# Designing a minibinder for Tateyamaria acetolactate synthase

The target is acetolactate synthase from Tateyamaria, or possibly one domain of it: MLFCASPVFALDVPSGQPVTLSEVLVDEVGAELWMRFRFLAPDIARDAAAVTYADAEGDFQALCDDFALSYIASFGFSADVVVISLMDRPVAFGAADPEATQFFEAFRPSPDGCVWEEL

Starting minibinder: EKEYKSEQVLLRVSEEELEIFLPVGSSPGSFPLVKFIDVQKMSSEIKEKLEELLNEIAKILEYEKDVEVRNITIKSKIREFLKEYRKSLQ

A model of the two together, with the target as the first chain:
């Protein structure tokens, strides 16, 4: 008997790398409600050297605009901050894993899309 | 000169210069310098705000263990400082 332990939700992103949804979390950070969209992206691994942070910059925006906002609207959530996280391997929520590569960025959701708060 | 380093941000600060780098989970030599600011041209008010920023970053680096919160909060505070600095130039 074959078991599928977790759903695989492959997504098209500008870099072309494979991206699948791992989990969606909601928590409060200070006075803000954060929704964290965590994705597996094996090609960002340091030893793979296939996708750099610079290569993935468009992927964050696309995942926020095309996936996260649709998810929020479909389930009737409200979020002050959307975090898009890419991980080359599973990392426990709130942990740091020195062997794992994690890329992440935060956005403010709006009716016109996700606003990337750059420096 | 002092450095303040997290998983996604490196600040180098001296009496003369503030440098902000955005290092990502690659080797240190692969992240860009994104802002270069002459500290000697800052007003005394802006220098006070810079000192407050550095103290806040130091506390976040010490006490905040959630890697996403740590890095996103540090970047947010830097962004707030840069807004104040840019306003001071007008």
């Amino acid at each position: 008997m074959l078991f599928c332990a977790s759903p695989v939700f492959a997504l098209d992103v500008p870099s072309g790398q494979p991206v699948t949804l791992s989990e969606v979390l909601v928590d409060e950070v200070g006075a803000e409600l954060w929704m964290r969209f965590r994705f597996l992206a094996p090609d960002i691994a340091r030893d793979a050297a296939a996708v750099t942070y610079a290569d993935a910059e468009g992927d964050f925006q696309a995942l926020c605009d095309d996936f996260a906002l649709s998810y929020i609207a479909s389930f009737g959530f409200s979020a002050d901050v959307v975090v898009i996280s890419l991980m080359d391997r599973p990392v426990a929520f709130g942990a740091a894993d020195p062997e794992a590569t994690q890329f992440f960025e935060a956005f403010r959701p709006s009716p016109d899309g996700c606003v990337w708060e750059e420096l | 000169e002092k450095e303040y380093k997290s998983e996604q941000v490196l600040l180098r600060v001296s009496e003369e210069e503030l440098e902000i780098f955005l290092p990502v989970g690659s080797s240190p030599g692969s992240f860009p310098l994104v802002k270069f600011i002459d500290v000697q041209k800052m007003s005394s008010e802006i220098k006070e705000k810079l000192e407050e920023l550095l103290n806040e970053i130091a506390k976040i680096l010490e006490y905040e263990k959630d890697v996403e919160v740590r890095n996103i909060t540090i970047k947010s505070k830097i962004r707030e400082f840069l807004k104040e600095y840019r306003k001071s130039l007008q």

All structures and binding changes here are a model's predictions, not experimental observations.

## Mutant 1

Binder V67 and N71 rest on target F104, L82 touches target L119, and R79 salt-bridges target E117 and hydrogen-bonds to the backbone there. Is V67I/N71Q/R79I/L82A worth making?

Probably not; binding is predicted to fall sharply. I79 lies against target E117 and L119 but cannot form arginine's polar bonds, A82 loses contact and I67 only grazes F104. These losses probably add up.

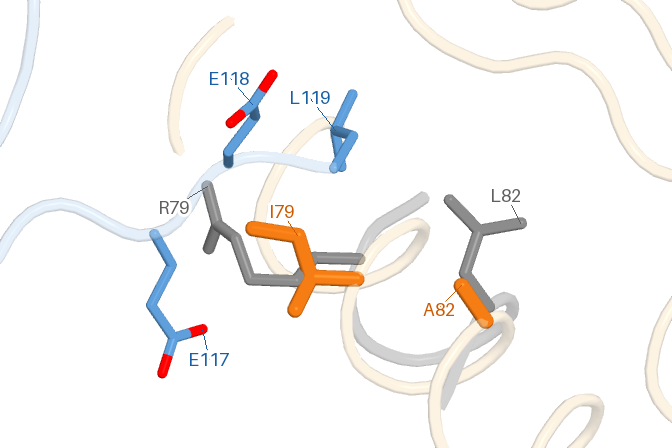
R79I/L82A near target E117, E118 and L119, with old side chains gray, new ones orange and target residues blue. Dashes in these pictures mark polar contacts in a single prediction; the discussion ignores those that don't recur across predictions.

## Mutant 2

Binder L22 meets target L119, and K35 brushes it. N71 touches target F104, while R79 pairs with target E117. True or false: L22Y/K35L/N71Q/R79Q strengthens binding.

False; predicted binding is much weaker, with no reliable pose. Neutral glutamine cannot supply R79's salt bridge, which may contribute.

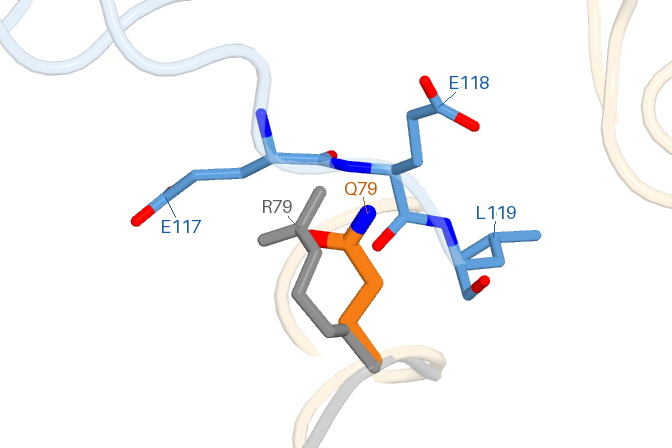
R79Q overlaid on the earlier pose, near target E117, E118 and L119.

## Mutant 3

Binder D66 and E68 salt-bridge target R36, and E68 also reaches target R38, S85 and F104. R79 pairs with target E117; V24 has no steady partner. If V24A/D66G/E68P/R79K were made, would binding suffer?

Yes, badly, according to the model, which cannot place the binder confidently. Both acids facing R36 are gone, and proline may distort the second helix.

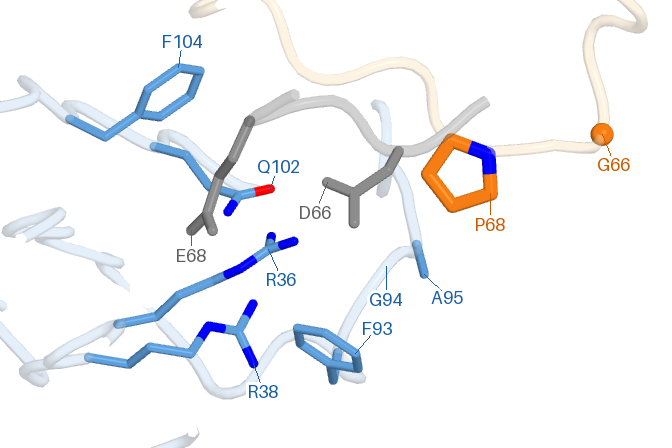
E68P/D66G overlaid on the earlier pose, near target R36, R38 and F104.

## Mutant 4

Binder V69 and I72 cover a hydrophobic patch around target W34, K75 pairs with target E105, and V34 makes no lasting contact. Is V34P/V69I/I72V/K75T worthwhile?

Probably not; a large loss is predicted, and the pose is uncertain. Threonine gives up the charge pair, proline may disrupt a binder strand, and the resized side chains may fit the patch poorly.

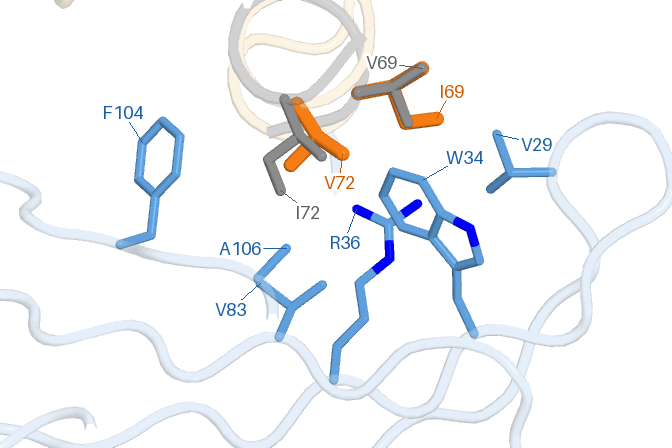
I72V/V69I overlaid on the earlier pose, near target V29, W34 and V83.

## Mutant 5

Binder Q8 hydrogen-bonds to the backbone of target F104, and V67 lies against that residue. D66 pairs with target R36; V24 is free. True or false: Q8F/V24Y/D66E/V67F improves binding.

False; modelled binding drops steeply, without a dependable pose. Phenylalanine cannot make Q8's side-chain hydrogen bond, and the added rings may crowd F104.

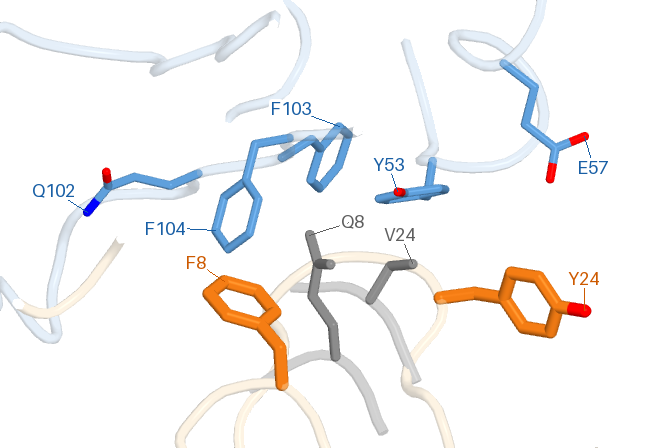
Q8F/V24Y near target Y53, F103 and F104.

## Mutant 6

Binder L22 touches target L119 and K75 pairs with target E105, while V24 and G25 lack steady partners. Would binding suffer with L22E/V24I/G25D/K75R?

Yes, a severe loss is expected, and no convincing pose emerges. The new acids may be repelled by the target's nearby glutamates, or the binder's loop may need glycine's flexibility.

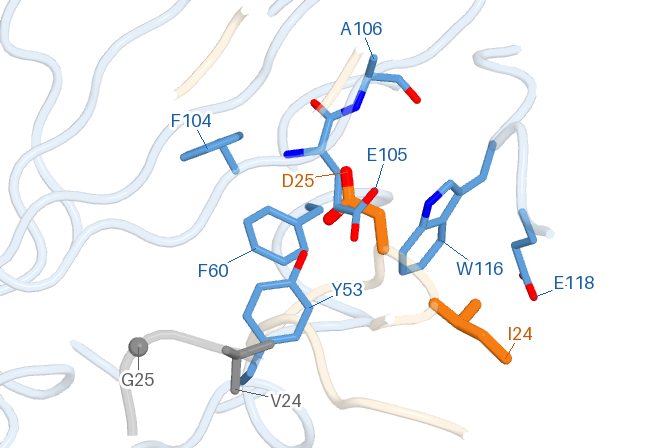
G25D/V24I overlaid on the earlier pose, near target Y53, E105 and E118.

## Mutant 7

Binder V67 sits against target F104; N55, K59 and S76 make no steady target contact. Is N55E/K59E/V67I/S76R worth trying?

Probably, yes. A gain in binding is predicted, and this mutant becomes the current lead. R76 salt-bridges target E32 and E117, I67 stays on F104, and E55 and E59 remain uninvolved. The new bridges plausibly outweigh R76's closeness to the positive target R108 and the loss of binder E68's bridge to target R38, though no replacement is isolated.

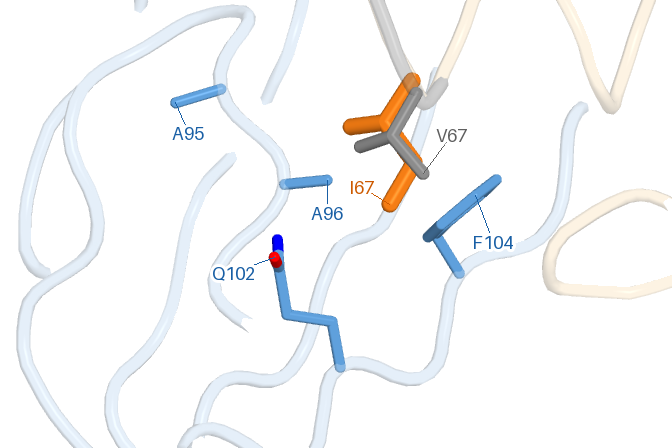
V67I near target A95, A96, Q102 and F104.

## Mutant 8

In the current lead, I67 and N71 touch target F104, L22 touches target L119, and E68 bonds to target R36 and S85. True or false: L22M/I67K/E68D/N71K tightens binding.

False; predicted binding is far weaker, and the placement is unreliable. Lysines may suit the hydrophobic F104 surface poorly, and aspartate may be too short to reach E68's partners.

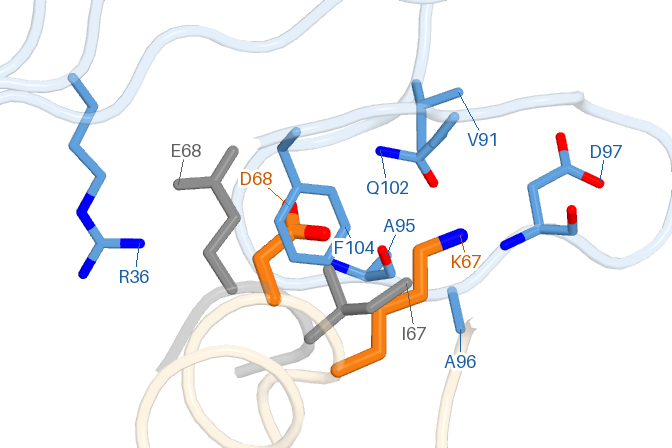
E68D/I67K overlaid on the earlier pose, near target R36, Q102 and F104.

## Mutant 9

Binder P23 rests on target Y53 and I67 on target F104; L11 and S27 have no regular partners. If L11V/P23R/S27D/I67V were made, would binding suffer?

No, it is predicted to hold about steady, so the current lead stays. V67 still meets F104, suggesting that either branched side chain serves. R23 approaches the like-charged target R46, perhaps offset by new hydrogen bonds from binder S26 to the target's backbone.

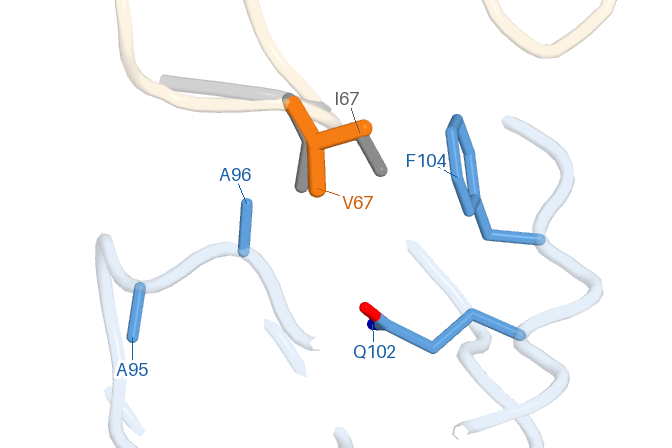
I67V near target A95, A96, Q102 and F104.

## Mutant 10

Binder E68 bonds to target R36 and S85, V69 contacts target V29 and W34, I67 touches target F104, and V24 skims target E57. Is V24Y/I67Q/E68N/V69T worth it?

Probably not; binding is predicted to fall. Y24 gains contact with target Y53, Q67 stays on F104, and T69 keeps its packing while hydrogen-bonding to R36. However, N68 retains only F104, and binder Q8 loses its backbone bond. The new contacts apparently cannot compensate.

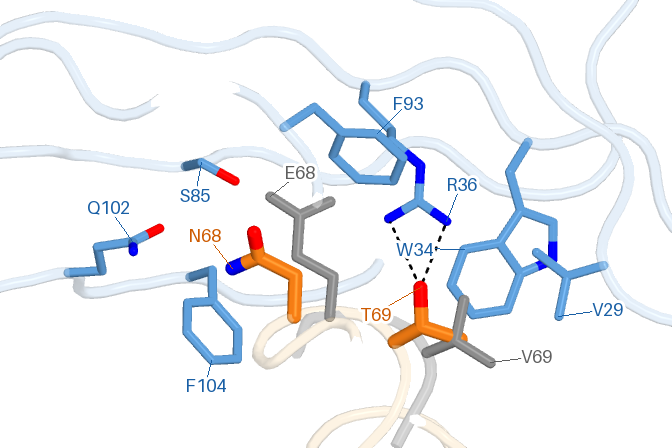
E68N/V69T near target V29, W34, R36 and S85.

## Mutant 11

Binder I78 leans on target L119, and R79 hydrogen-bonds to the backbone of target E117 and E118. V24 grazes target E57; P28 is free. True or false: V24H/P28Q/I78Y/R79H strengthens binding.

False; computed binding is much weaker, and the pose shifts. H24 hydrogen-bonds to target Y53 and E105, Q28 reaches target R46, and H79 touches L119. Yet Y78 loses contact and binder Q8 leaves target F104, so the new contacts seem to cost more useful ones.

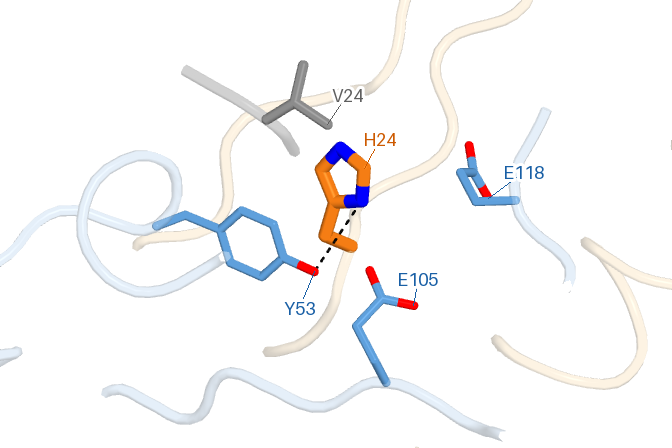
V24H near target Y53, E105 and E118, with the old binder laid onto the new pose.

## Mutant 12

Binder Q8 bonds to target F104's backbone and E68 to target R36 and S85. I72 covers target W34, V83, F104 and A106; S27 is unengaged. Would Q8I/S27K/E68V/I72L hurt binding?

Yes, heavily, in the prediction. L72 keeps the same partners and K27 touches target R46, but I8 and V68 offer packing without their predecessors' polar bonds. Hydrophobic contact seems a poor substitute here.

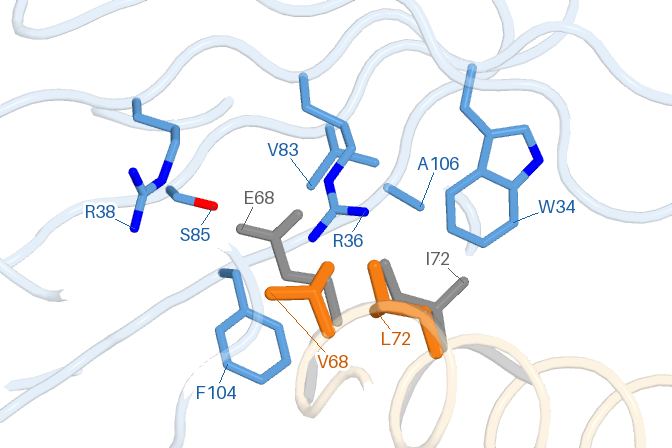
I72L/E68V near target W34, R36, S85 and F104.

## Mutant 13

Binder P23 touches target Y53, E68 pairs with target R36, V69 meets target V29 and W34, and I78 meets target L119. Is P23V/E68K/V69N/I78V a worthwhile change?

Probably not; a steep decline is predicted, with no trustworthy pose. K68 would face a like charge at R36, and N69 would put an amide on a hydrophobic patch.

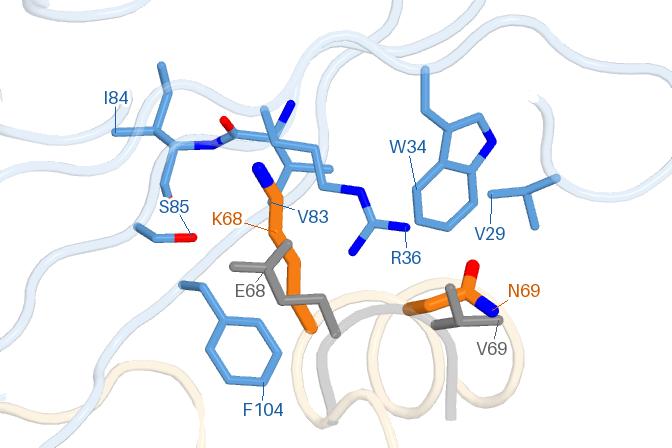
E68K/V69N overlaid on the earlier pose, near target V29, W34 and R36.

## Mutant 14

Binder L22 contacts target L119, P23 contacts target Y53, V24 brushes target E57, and S27 has no steady partner. True or false: L22K/P23I/V24S/S27D strengthens binding.

True; predicted binding improves, and this mutant becomes the current lead. K22 salt-bridges target E57 and E118, while I23 and D27 make no lasting contact and S24 only grazes the target. Matching that acidic pair is the likeliest explanation, although all four replacements arrive together.

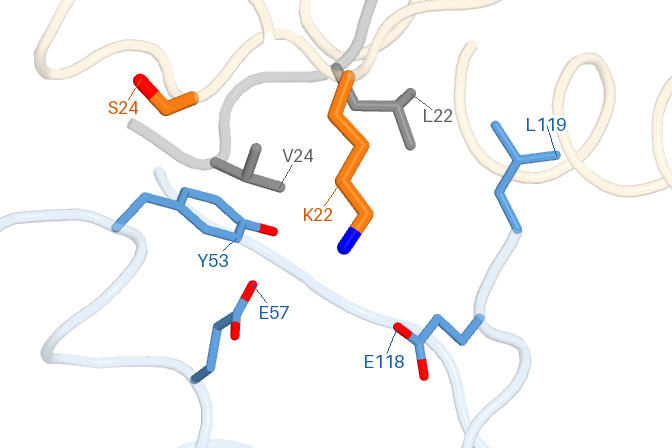
L22K/V24S near target Y53, E57, E118 and L119.

## Mutant 15

In the current lead, S26 touches target F103, V69 and I72 flank target W34, and R76 bridges target E32 and E117. If S26R/V69I/I72V/R76P were made, would binding suffer?

Yes, a major loss is expected, and the model settles on no firm pose. Proline removes R76's charge and may kink the helix. V69I/I72V also featured in mutant 4's decline, so that pair may contribute.

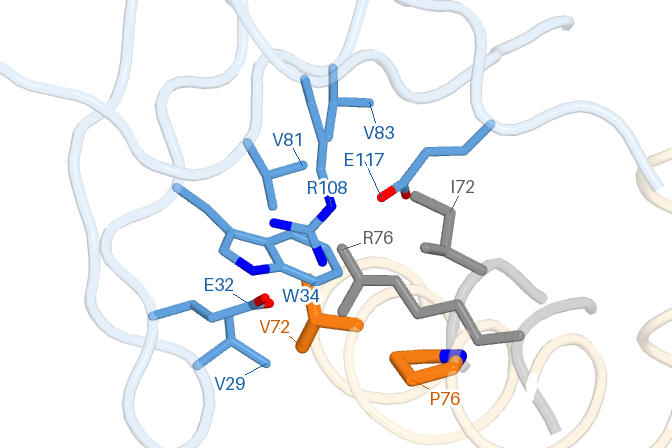
I72V/R76P overlaid on the earlier pose, near target E32, W34 and E117.

## Mutant 16

Binder Q8 hydrogen-bonds to target Y53 and the F104 backbone, and D66 pairs with target R36. R79 now rests against target E117 and L119, which I20 brushes. Is Q8R/I20V/D66A/R79P worth making?

Probably not; predicted binding falls a long way, leaving the pose in doubt. Arginine may not fit Q8's site, alanine cannot form a salt bridge, and proline again threatens the helix.

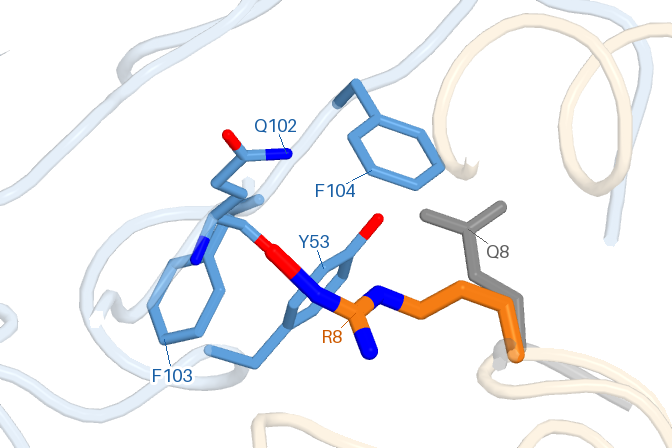
Q8R near target Y53, Q102, F103 and F104.

## Mutant 17

Binder D66 and E68 pair with target R36, V69 touches target V29 and W34, and N71 touches target F104. True or false: D66T/E68G/V69H/N71Q improves binding.

False; the model predicts far weaker binding and no clear placement. R36 loses both acidic partners, and glycine probably loosens the binder's helix.

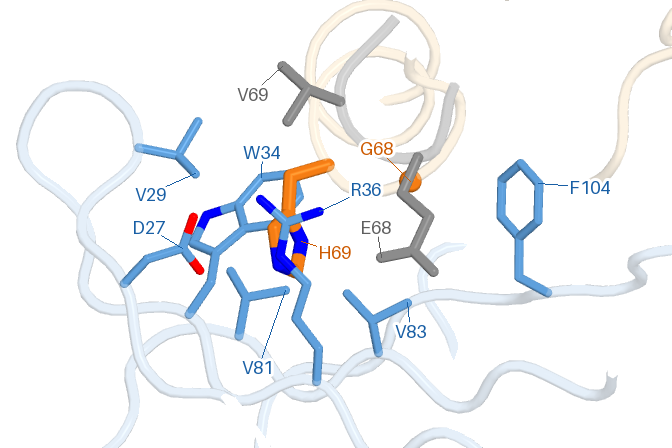
V69H/E68G overlaid on the earlier pose, near target V29, W34 and R36.

## Mutant 18

Binder D66 and E68 face target R36, V69 lies on target V29 and W34, and R76 bridges target E32 and E117. Would binding suffer with D66Y/E68M/V69L/R76K?

Yes, greatly, by prediction, and no credible pose is found. Lysine preserves the charge at position 76, but tyrosine and methionine cannot balance R36, a likely cause.

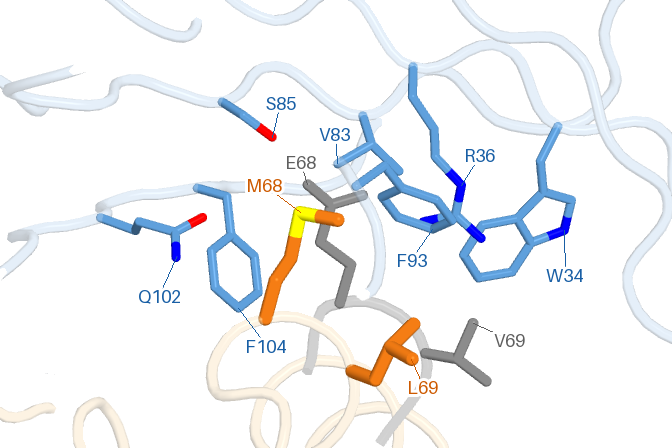
E68M/V69L near target W34, R36, S85 and F104.

## Mutant 19

Binder S24 skims target Y53 and F103, D66 and E68 pair with target R36, and I72 sits against target W34, V83 and A106. Is S24L/D66Q/E68Y/I72Y worth it?

Probably not; a large drop is predicted, without a secure pose. The acids disappear, and tyrosine may be too bulky for I72's site.

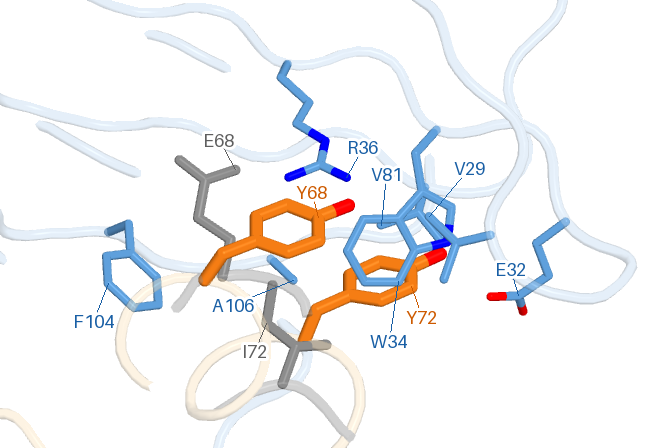
E68Y/I72Y overlaid on the earlier pose, near target W34, R36 and A106.

## What the target wants from a binder

The best design is mutant 14, which carries N55E/K59E/V67I/S76R and L22K/P23I/V24S/S27D. Its interface is modelled with confidence, and it is predicted to bind far better than the starting design.

Final sequence: EKEYKSEQVLLRVSEEELEIFKISGSDPGSFPLVKFIDVQKMSSEIKEKLEELLEEIAEILEYEKDIEVRNITIKRKIREFLKEYRKSLQ

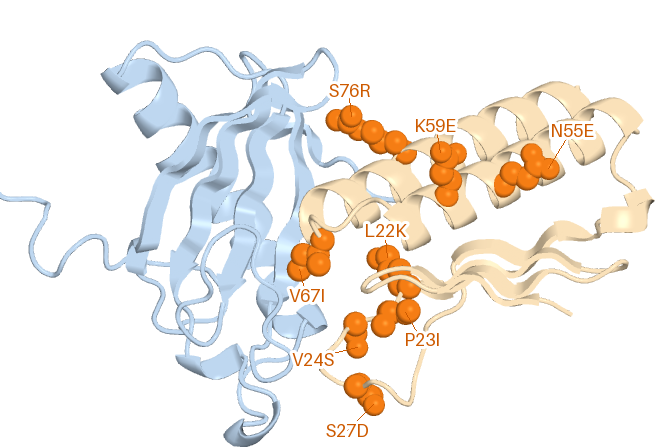
The final complex, with the target pale blue, the binder pale orange and side chains that differ from the start as orange spheres.

The predictions favor a hydrophobic center ringed by matched charges. Binder I67, V69 and I72 cover target F104, V29, W34 and V83, with valine apparently acceptable at 67. Binder I78 and R79 pack against target L119, and Q8 supplies an amide for target Y53 and the F104 backbone.

Around that center, the model favors acids at binder positions 66 and 68 for target R36. It favors positive side chains at 22 for target E57 and E118, at 75 for target E105, and at 76 for target E32 and E117.

Every mutant replacing Q8, D66, E68, V69, I72 or R79 loses predicted binding, though always alongside other replacements, so individual blame is uncertain. The predictions argue against trading polar bonds for packing alone, crowding the center with aromatic rings, and putting proline or glycine in the binder's second helix.